The target is a DUF2442 domain-containing protein from Sulfobacillus.

Target sequence: MHPPTRRIQRVFPIYPTYLLLEFDTGEYRIADFSAEVERGGKLFEPLKQWAFFRQVQVDEDQISIVWPNGLDVDPGVLYVESKPITIRQLMES

Starting antibody Fv, each chain numbered sequentially: VH: QVQLVQSGAEVKKPGASVKVSCKASGYTLIFAIMHWVRQAPGQRPEWMGWINVKRGITKYSQKFQDRVNLTRDTSASTVFMELINLRFEDTAIYYCIRFNPNVPWGQGTLVTVSS VL: EIVLTQSPLSLPVTLGQPASISCRSSQDVVSIGGNSQLNWFQQRPGQSPRRLIYKASNRASGVPDRFSGSGSGTDFTLRISRVEAEDIGVYYCMQDLRYPLTFGQGTRLEIK

Predicted complex (target, then binder):
Amino acid sequence: MHPPTRRIQRVFPIYPTYLLLEFDTGEYRIADFSAEVERGGKLFEPLKQWAFFRQVQVDEDQISIVWPNGLDVDPGVLYVESKPITIRQLMES
Amino acid sequence: QVQLVQSGAEVKKPGASVKVSCKASGYTLIFAIMHWVRQAPGQRPEWMGWINVKRGITKYSQKFQDRVNLTRDTSASTVFMELINLRFEDTAIYYCIRFNPNVPWGQGTLVTVSS
Amino acid sequence: EIVLTQSPLSLPVTLGQPASISCRSSQDVVSIGGNSQLNWFQQRPGQSPRRLIYKASNRASGVPDRFSGSGSGTDFTLRISRVEAEDIGVYYCMQDLRYPLTFGQGTRLEIK
């Protein structure tokens, strides 16, 4: 179940529309934004461009992620929409 | 700039129901978890539950789970809180909240339950 | 359920003087990352609450630097270094570590 206290520690954009998320628990999860980019309409259109997509940041005041056009995503949504990543995947750098 | 604008005050009789709307202006709600909190006169705020707007999934406080229903209309950028079988103690100001910083709470909706 | 207990419940102060408000939680509110999930809200008369402090000590955007938060674990303090007339209102602590989200009783700040 979705806990209220999950917060994003770090975000790492992965080409073309994935995010690797580090939660404040140390858990890593991957989120796939391809559906939102395809169906999200005008607000999501800039996310089709990797140069824009990769500009995502964690807002330290708010512990969420944000893009330069003001699009942001609550951590609870990120948790629900992401999948856990295995230890082997994390070690393959 | 996101603002949360709620529907107007309501006066209800015990046993009735109320449905409060909360509309986000200037932004889409698709990536939001929307919370509802009420505050009875002279009392501390009380969390009622949340809705994941994208999925329509809800979580309710155990106190309210048999009487509260949270819904949304994503095309209208609006979420709704319905409370049924109203009691005198349900008299309160009801707030919709996105706990993302820099998004003010909704302005509140006074629901008065009186006979 | 995590119970938050504030003191004092009523706090009369003179303009320009400091003020301190205490919040004690019945359980530790520290996440695995070491951050205390403790927030402070200000509710001015006739307005909805606004967040002042998150994660015990971080000021929210637009909050004057005369407001500061401190503490960890179960004991937390909100300080106002110099009280101004606009600071009149009720202050609440709130924890967001566990469901249900819970608030303190509130501390009414008044200018005497």

All structures and binding outcomes here are computed predictions, not measurements.

The first design changes H:asparagine 100 to tyrosine and L:leucine 101 to methionine (H: marks the heavy chain, L: the light; target residues have no prefix). Relative to the starting lead, predicted binding stays about the same. In CDR-H3, a hydrogen bond to Asp72 gives way to ring packing against Thr5, Ile63 and Pro75, while L:Met101 keeps the contact with Pro4. The new packing may just offset the lost bonds, and neither mutation is kept.

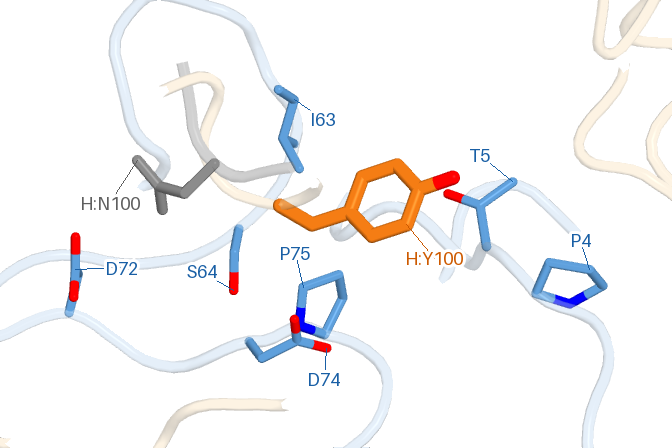
H:asparagine 100 to tyrosine near Thr5, Ile63, Asp72 and Pro75, with the old side chain gray, the new one orange and target residues blue. In every panel, a dashed line is a polar contact in that particular model; the text counts only contacts that most of the models share.

The H:asparagine 102 to aspartate variant is predicted to lose much of the current lead's affinity. This CDR-H3 residue has no steady contact to give up, yet the variant cannot be placed reliably on the target. The contacts offer no explanation, though a new negative charge near Asp61 may be unwelcome.

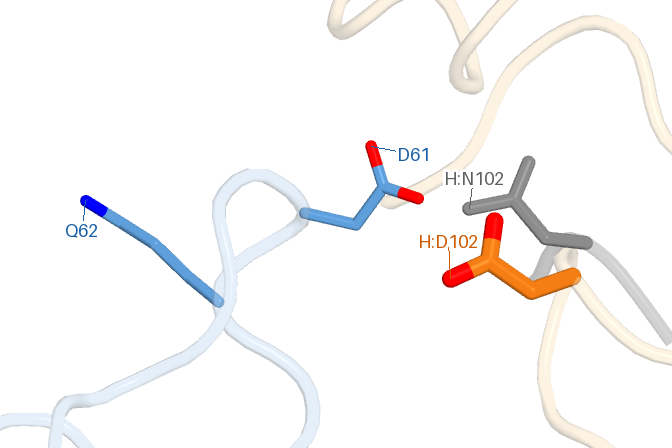
H:asparagine 102 to aspartate, with Asp61 and Gln62.

The predicted effect of H:tyrosine 27 to asparagine, H:phenylalanine 31 to tyrosine and H:isoleucine 33 to leucine is roughly neutral. All lie in CDR-H1, where H:Asn27 only grazes Leu43. H:Tyr31 still rests against Phe33, Glu36, Phe44 and Val73, trading Leu71 and Asp72 for Val77. Positions 31 and 33 both keep backbone hydrogen bonds to Asp74, which probably helps the loop tolerate similar side chains. The lead stands.

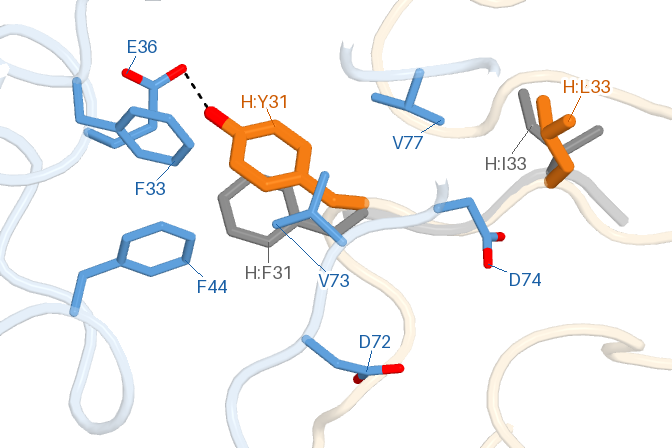
H:phenylalanine 31 to tyrosine and H:isoleucine 33 to leucine, with Phe33, Phe44, Asp74 and Val77.

Next come H:isoleucine 30 to alanine and L:tyrosine 54 to serine; relative to the current lead, predicted binding is essentially unchanged. H:Ala30 no longer reaches Phe44, and the framework residue L:Ser54 loses the tyrosine's packing and hydrogen bond with Asp61. These contacts appear dispensable here, but removing them gains nothing, so the mutations are dropped.

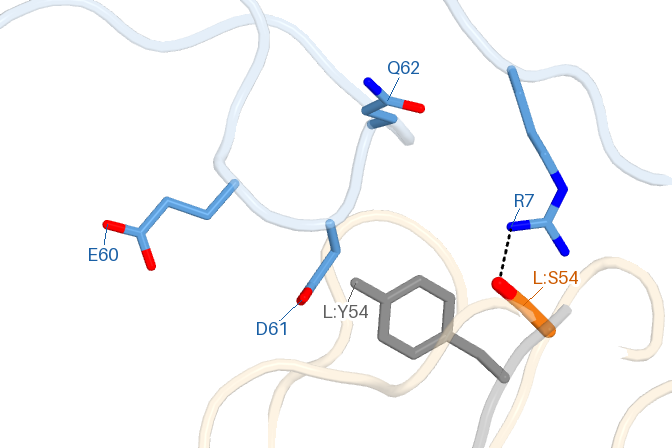
L:tyrosine 54 to serine, beside Glu60, Asp61 and Gln62.

A variant with H:isoleucine 33 to leucine, H:asparagine 102 to aspartate and L:lysine 55 to leucine is expected to bind far more weakly than the current lead. No dependable complex emerges. H:Leu33 was tolerated earlier and L:Lys55 has no steady contact, so suspicion falls on H:Asp102, which produced a similar drop alone.

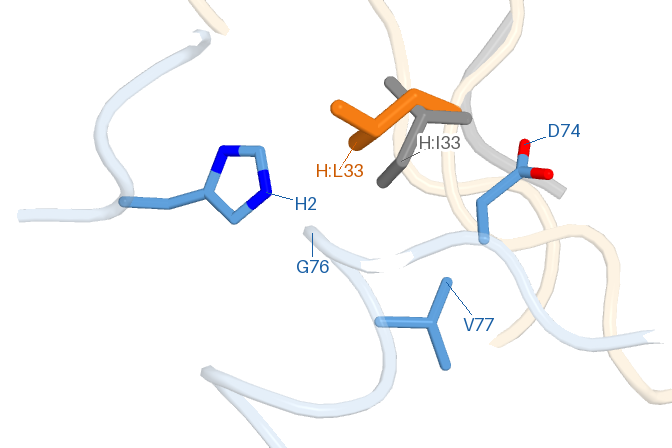
H:isoleucine 33 to leucine, laid onto the earlier pose, with His2, Asp74, Gly76 and Val77.

The effect of H:arginine 98 to aspartate on predicted binding, judged against the current lead, is a large reduction. The CDR-H3 arginine forms salt bridges with Asp72 and Asp74, and without it the model finds no convincing pose. Aspartate cannot pair with either carboxylate and would probably repel both.

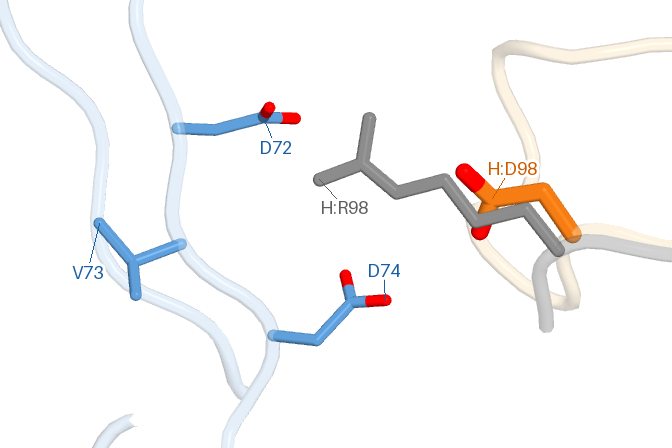
H:arginine 98 to aspartate, laid onto the earlier pose, with Asp72, Val73 and Asp74.

Another design takes H:lysine 54 to aspartate; relative to the current lead, predicted binding deteriorates sharply. From CDR-H2, the lysine bridges two helical glutamates, Glu36 and Glu81. The variant's placement is uncertain, but the likely cause is again an acid put where the target's acids favor a positive partner.

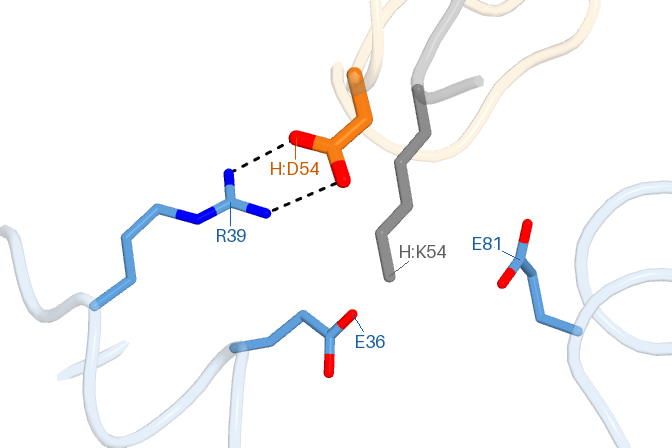
H:lysine 54 to aspartate, with Glu36, Arg39 and Glu81.

The variant combining H:alanine 32 to tyrosine with H:asparagine 52 to glycine is predicted to lose affinity. The original residues only brush the target, H:Ala32 at Asp74 and Val77, H:Asn52 at Val77 and Val80. No reliable pose remains to inspect. Tyrosine might crowd CDR-H1, or glycine might loosen CDR-H2, but the two effects cannot be separated.

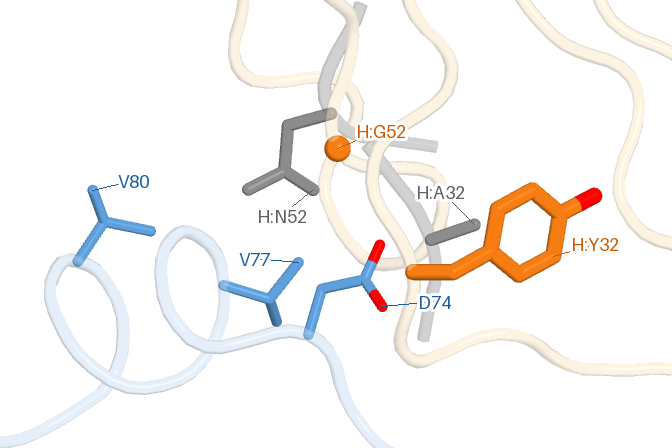
H:alanine 32 to tyrosine and H:asparagine 52 to glycine, with Asp74, Val77 and Val80.

The computed effect of H:alanine 32 to serine, H:arginine 98 to phenylalanine and L:leucine 97 to valine is a steep fall in binding. The complex is again poorly defined. Phenylalanine cannot replace the arginine's salt bridges to Asp72 and Asp74, which suggests that removing the positive charge is harmful even without adding an acid. The other mutations, including the shortening of a residue that contacts Thr5, may contribute.

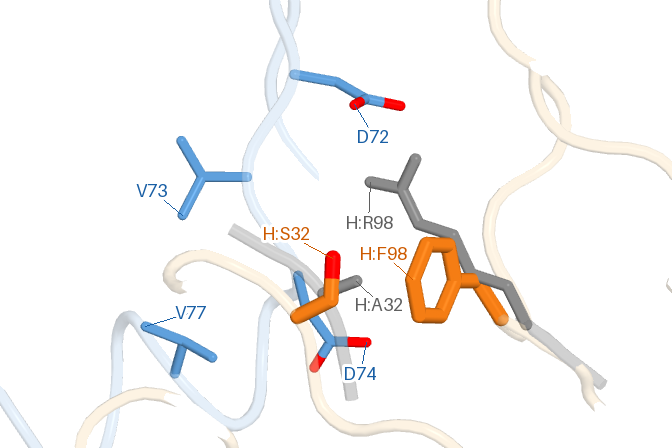
H:arginine 98 to phenylalanine and H:alanine 32 to serine, with Asp72, Asp74 and Val77.

Now take H:threonine 28 to glutamate, L:lysine 55 to glutamate and L:serine 61 to asparagine; relative to the current lead, predicted binding deteriorates. H:Glu28 loses the threonine's packing on Leu43, while L:Asn61 gains a backbone hydrogen bond with Asp61. L:Glu55 forms a salt bridge with Arg7 but sits close to Asp24, and Arg7 loses its bonds to L:Asp96 and L:Gln37. The new bridge may merely displace existing interactions.

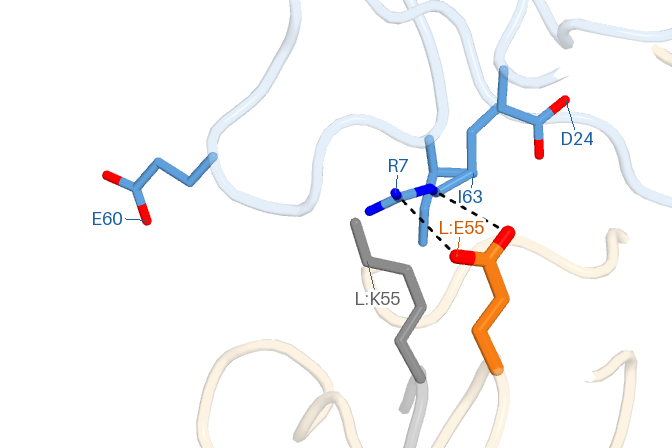
L:lysine 55 to glutamate, with Arg7, Asp24 and Glu60.

The H:phenylalanine 99 to arginine variant is predicted to gain a great deal of affinity, and it becomes the current lead. The phenylalanine has no steady contact, whereas arginine reaches from CDR-H3 to lie against Thr5 and Ile63 and hydrogen bond to the backbone of Arg6. The pose shifts, bringing L:Asn35 to Gln62 and L:Lys55 to Glu60 and Asp61. A long side chain with a hydrogen-bonding tip seems to suit this spot, despite the nearby positive charge of Arg7.

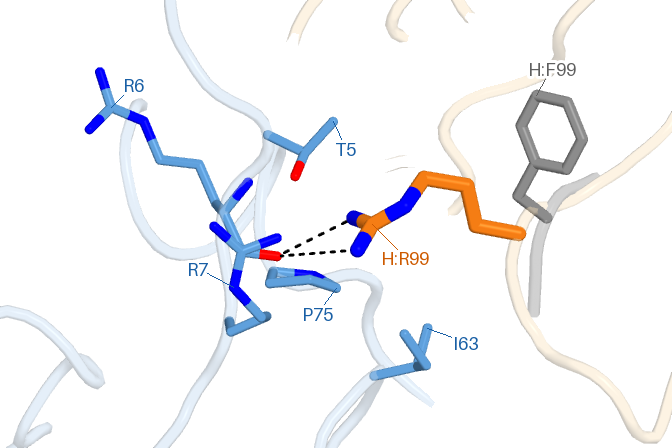
H:phenylalanine 99 to arginine, with Thr5, Arg6, Arg7 and Ile63.

The effect of H:asparagine 52 to aspartate, judged against the current lead, is a large reduction in predicted binding. The asparagine lightly touches Gly76, Val77 and Val80, but the aspartate meets Pro3 instead, and H:Arg99 loses its hold on Arg6 and Ile63. A charge beside this nonpolar patch may be unfavorable enough to disturb the wider fit.

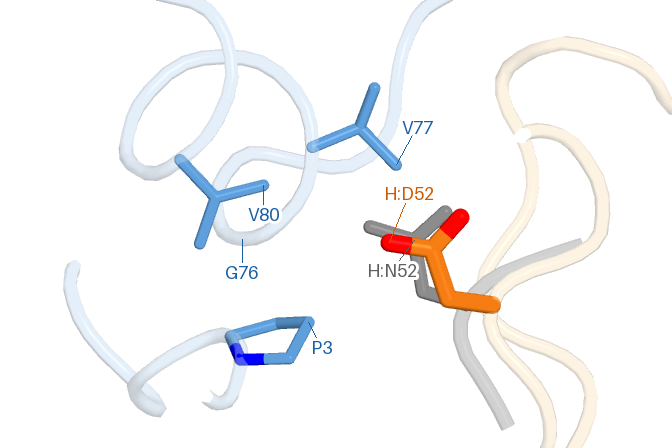
H:asparagine 52 to aspartate, with Pro3, Gly76, Val77 and Val80.

Next are H:proline 101 to lysine and L:isoleucine 32 to alanine; relative to the current lead, predicted binding improves, and both are carried forward. The contact at H:101 moves from Asp61 to Asp59, while the smaller L:Ala32 still touches Thr25. L:Arg51 gains a salt bridge with Asp61, although H:Arg98 and H:Ile33 lose their bonds to Asp74. Extra positive charge beside this acidic loop plausibly helps, but neither mutation is tested alone.

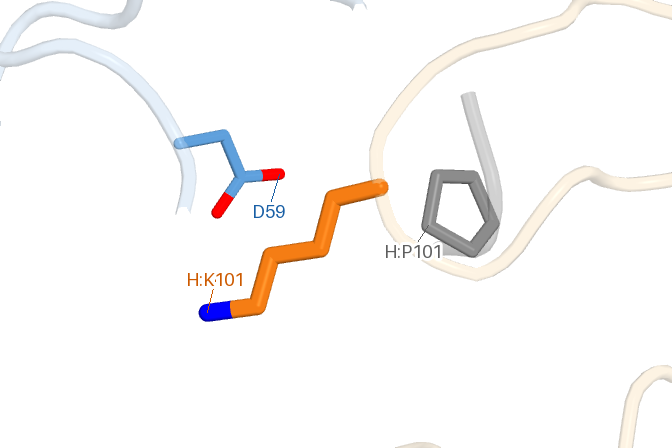
H:proline 101 to lysine near Asp59, with the old binder laid onto the new pose.

The H:asparagine 52 to aspartate variant of this new lead is expected to lose affinity. Little changes visibly: the light touch on Val77 stays and that on Val80 goes. The contacts do not explain the loss, but a second drop on a different background suggests that the charge itself is unsuitable.

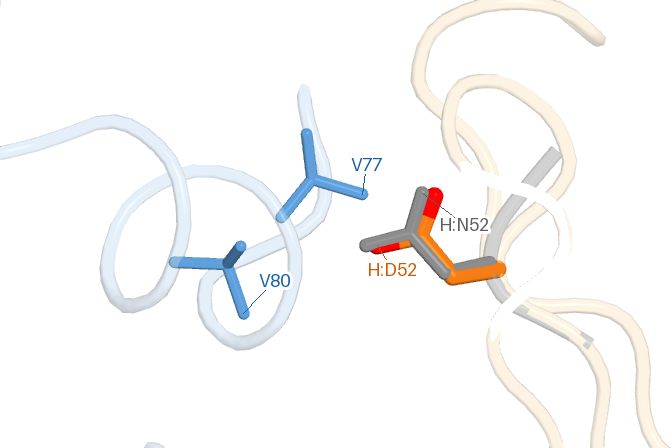
H:asparagine 52 to aspartate, with Val77 and Val80.

The predicted effect of H:lysine 54 to glutamate with L:tyrosine 99 to alanine is a large reduction in binding. H:Glu54 faces Glu36 and Glu81 with like charge where lysine formed salt bridges. In CDR-L3, alanine gives up the ring's packing on Pro3, Pro4 and Thr5 and touches only His2. Both may cost something, though the earlier aspartate at H:54 suggests that charge reversal could suffice.

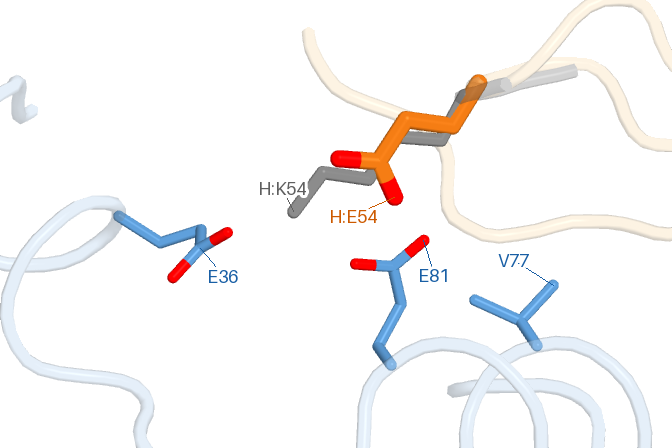
H:lysine 54 to glutamate, with Glu36, Val77 and Glu81.

Consider L:glutamine 37 to arginine; relative to the current lead, predicted binding persists about unchanged. This CDR-L1 residue keeps its packing on Arg7 and adds a salt bridge and a hydrogen bond to Asp61. It also brings positive charge close to Arg7, so attraction and repulsion may cancel. The lead stays as it is.

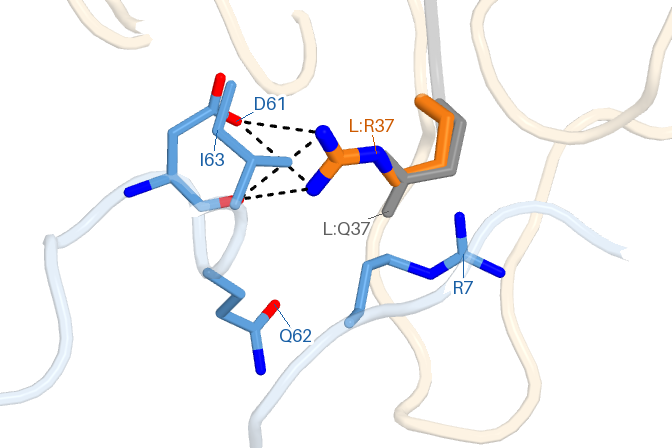
L:glutamine 37 to arginine, with Arg7 and Asp61.

The variant with L:glutamine 37 to arginine, L:leucine 97 to alanine and L:arginine 98 to tyrosine is predicted to gain affinity, and it becomes the current lead. L:Arg37 repeats its contacts, and L:Ala97 keeps the backbone hydrogen bonds to Thr5, which need no large side chain. L:Tyr98 lies against His2, Pro3 and Pro4, where arginine only skimmed the target's N-terminus. Aromatic rings pack well on prolines, and L:Arg37 alone was neutral, so the tyrosine is a plausible but unproven source of the gain.

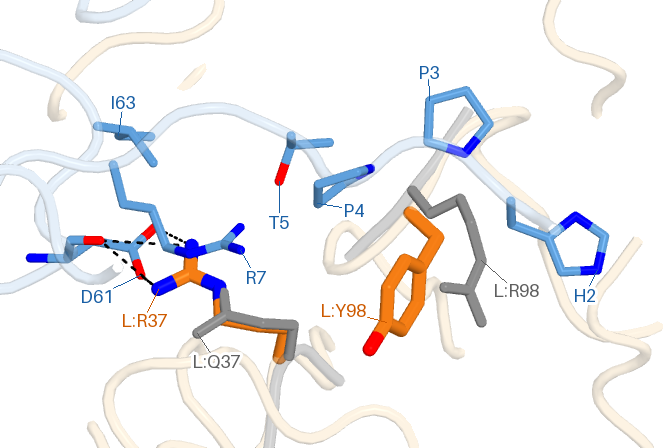
L:arginine 98 to tyrosine and L:glutamine 37 to arginine, with His2, Pro3, Pro4, Arg7 and Asp61.

The effect of L:glycine 33 to aspartate on predicted binding, judged against the current lead, is about neutral. Glycine's backbone hydrogen bond to Asp24 is replaced by side-chain packing there and a hydrogen bond to Gln62. Two aspartates now sit close together, perhaps canceling any benefit, and the mutation is not kept.

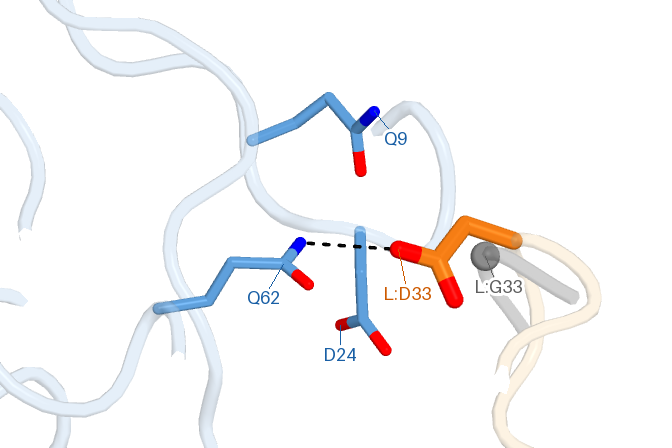
L:glycine 33 to aspartate, with Gln9, Asp24 and Gln62.

The best design overall carries H:Arg99, H:Lys101, L:Ala32, L:Arg37, L:Ala97 and L:Tyr98. It has a confidently modelled interface and is predicted to bind far better than the start.

Its sequence: VH: QVQLVQSGAEVKKPGASVKVSCKASGYTLIFAIMHWVRQAPGQRPEWMGWINVKRGITKYSQKFQDRVNLTRDTSASTVFMELINLRFEDTAIYYCIRRNKNVPWGQGTLVTVSS VL: EIVLTQSPLSLPVTLGQPASISCRSSQDVVSAGGNSRLNWFQQRPGQSPRRLIYKASNRASGVPDRFSGSGSGTDFTLRISRVEAEDIGVYYCMQDAYYPLTFGQGTRLEIK

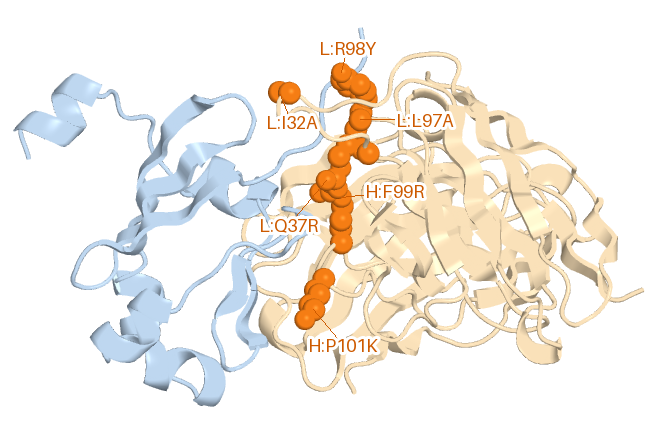
The final complex, with the target pale blue, the binder pale orange and the changed side chains as orange spheres.

The predictions favor positive side chains facing this target's acidic patches: H:Arg98 at Asp72, H:Lys54 at Glu36 and Glu81, H:Arg55 at Glu81, and L:Arg51 and L:Arg37 at Asp61. They also favor arginine at H:99, reaching Ile63, which gave the largest predicted gain.

Nonpolar packing completes the modelled interface. An aromatic ring at H:31 sits against Phe33, Phe44 and Val73, an aliphatic residue at H:33 covers Val77, and tyrosines at L:98 and L:99 lie along the N-terminal prolines. Backbone hydrogen bonds hold Asp74 and Thr5, and alanine suffices at L:97.

The predictions argue against acids at H:52, H:54, H:98 and H:102, and against giving up the arginine at H:98. Near Arg7, Asp24 and Asp61, where opposite charges are neighbors, an added salt bridge or hydrogen bond is not by itself enough to raise predicted affinity.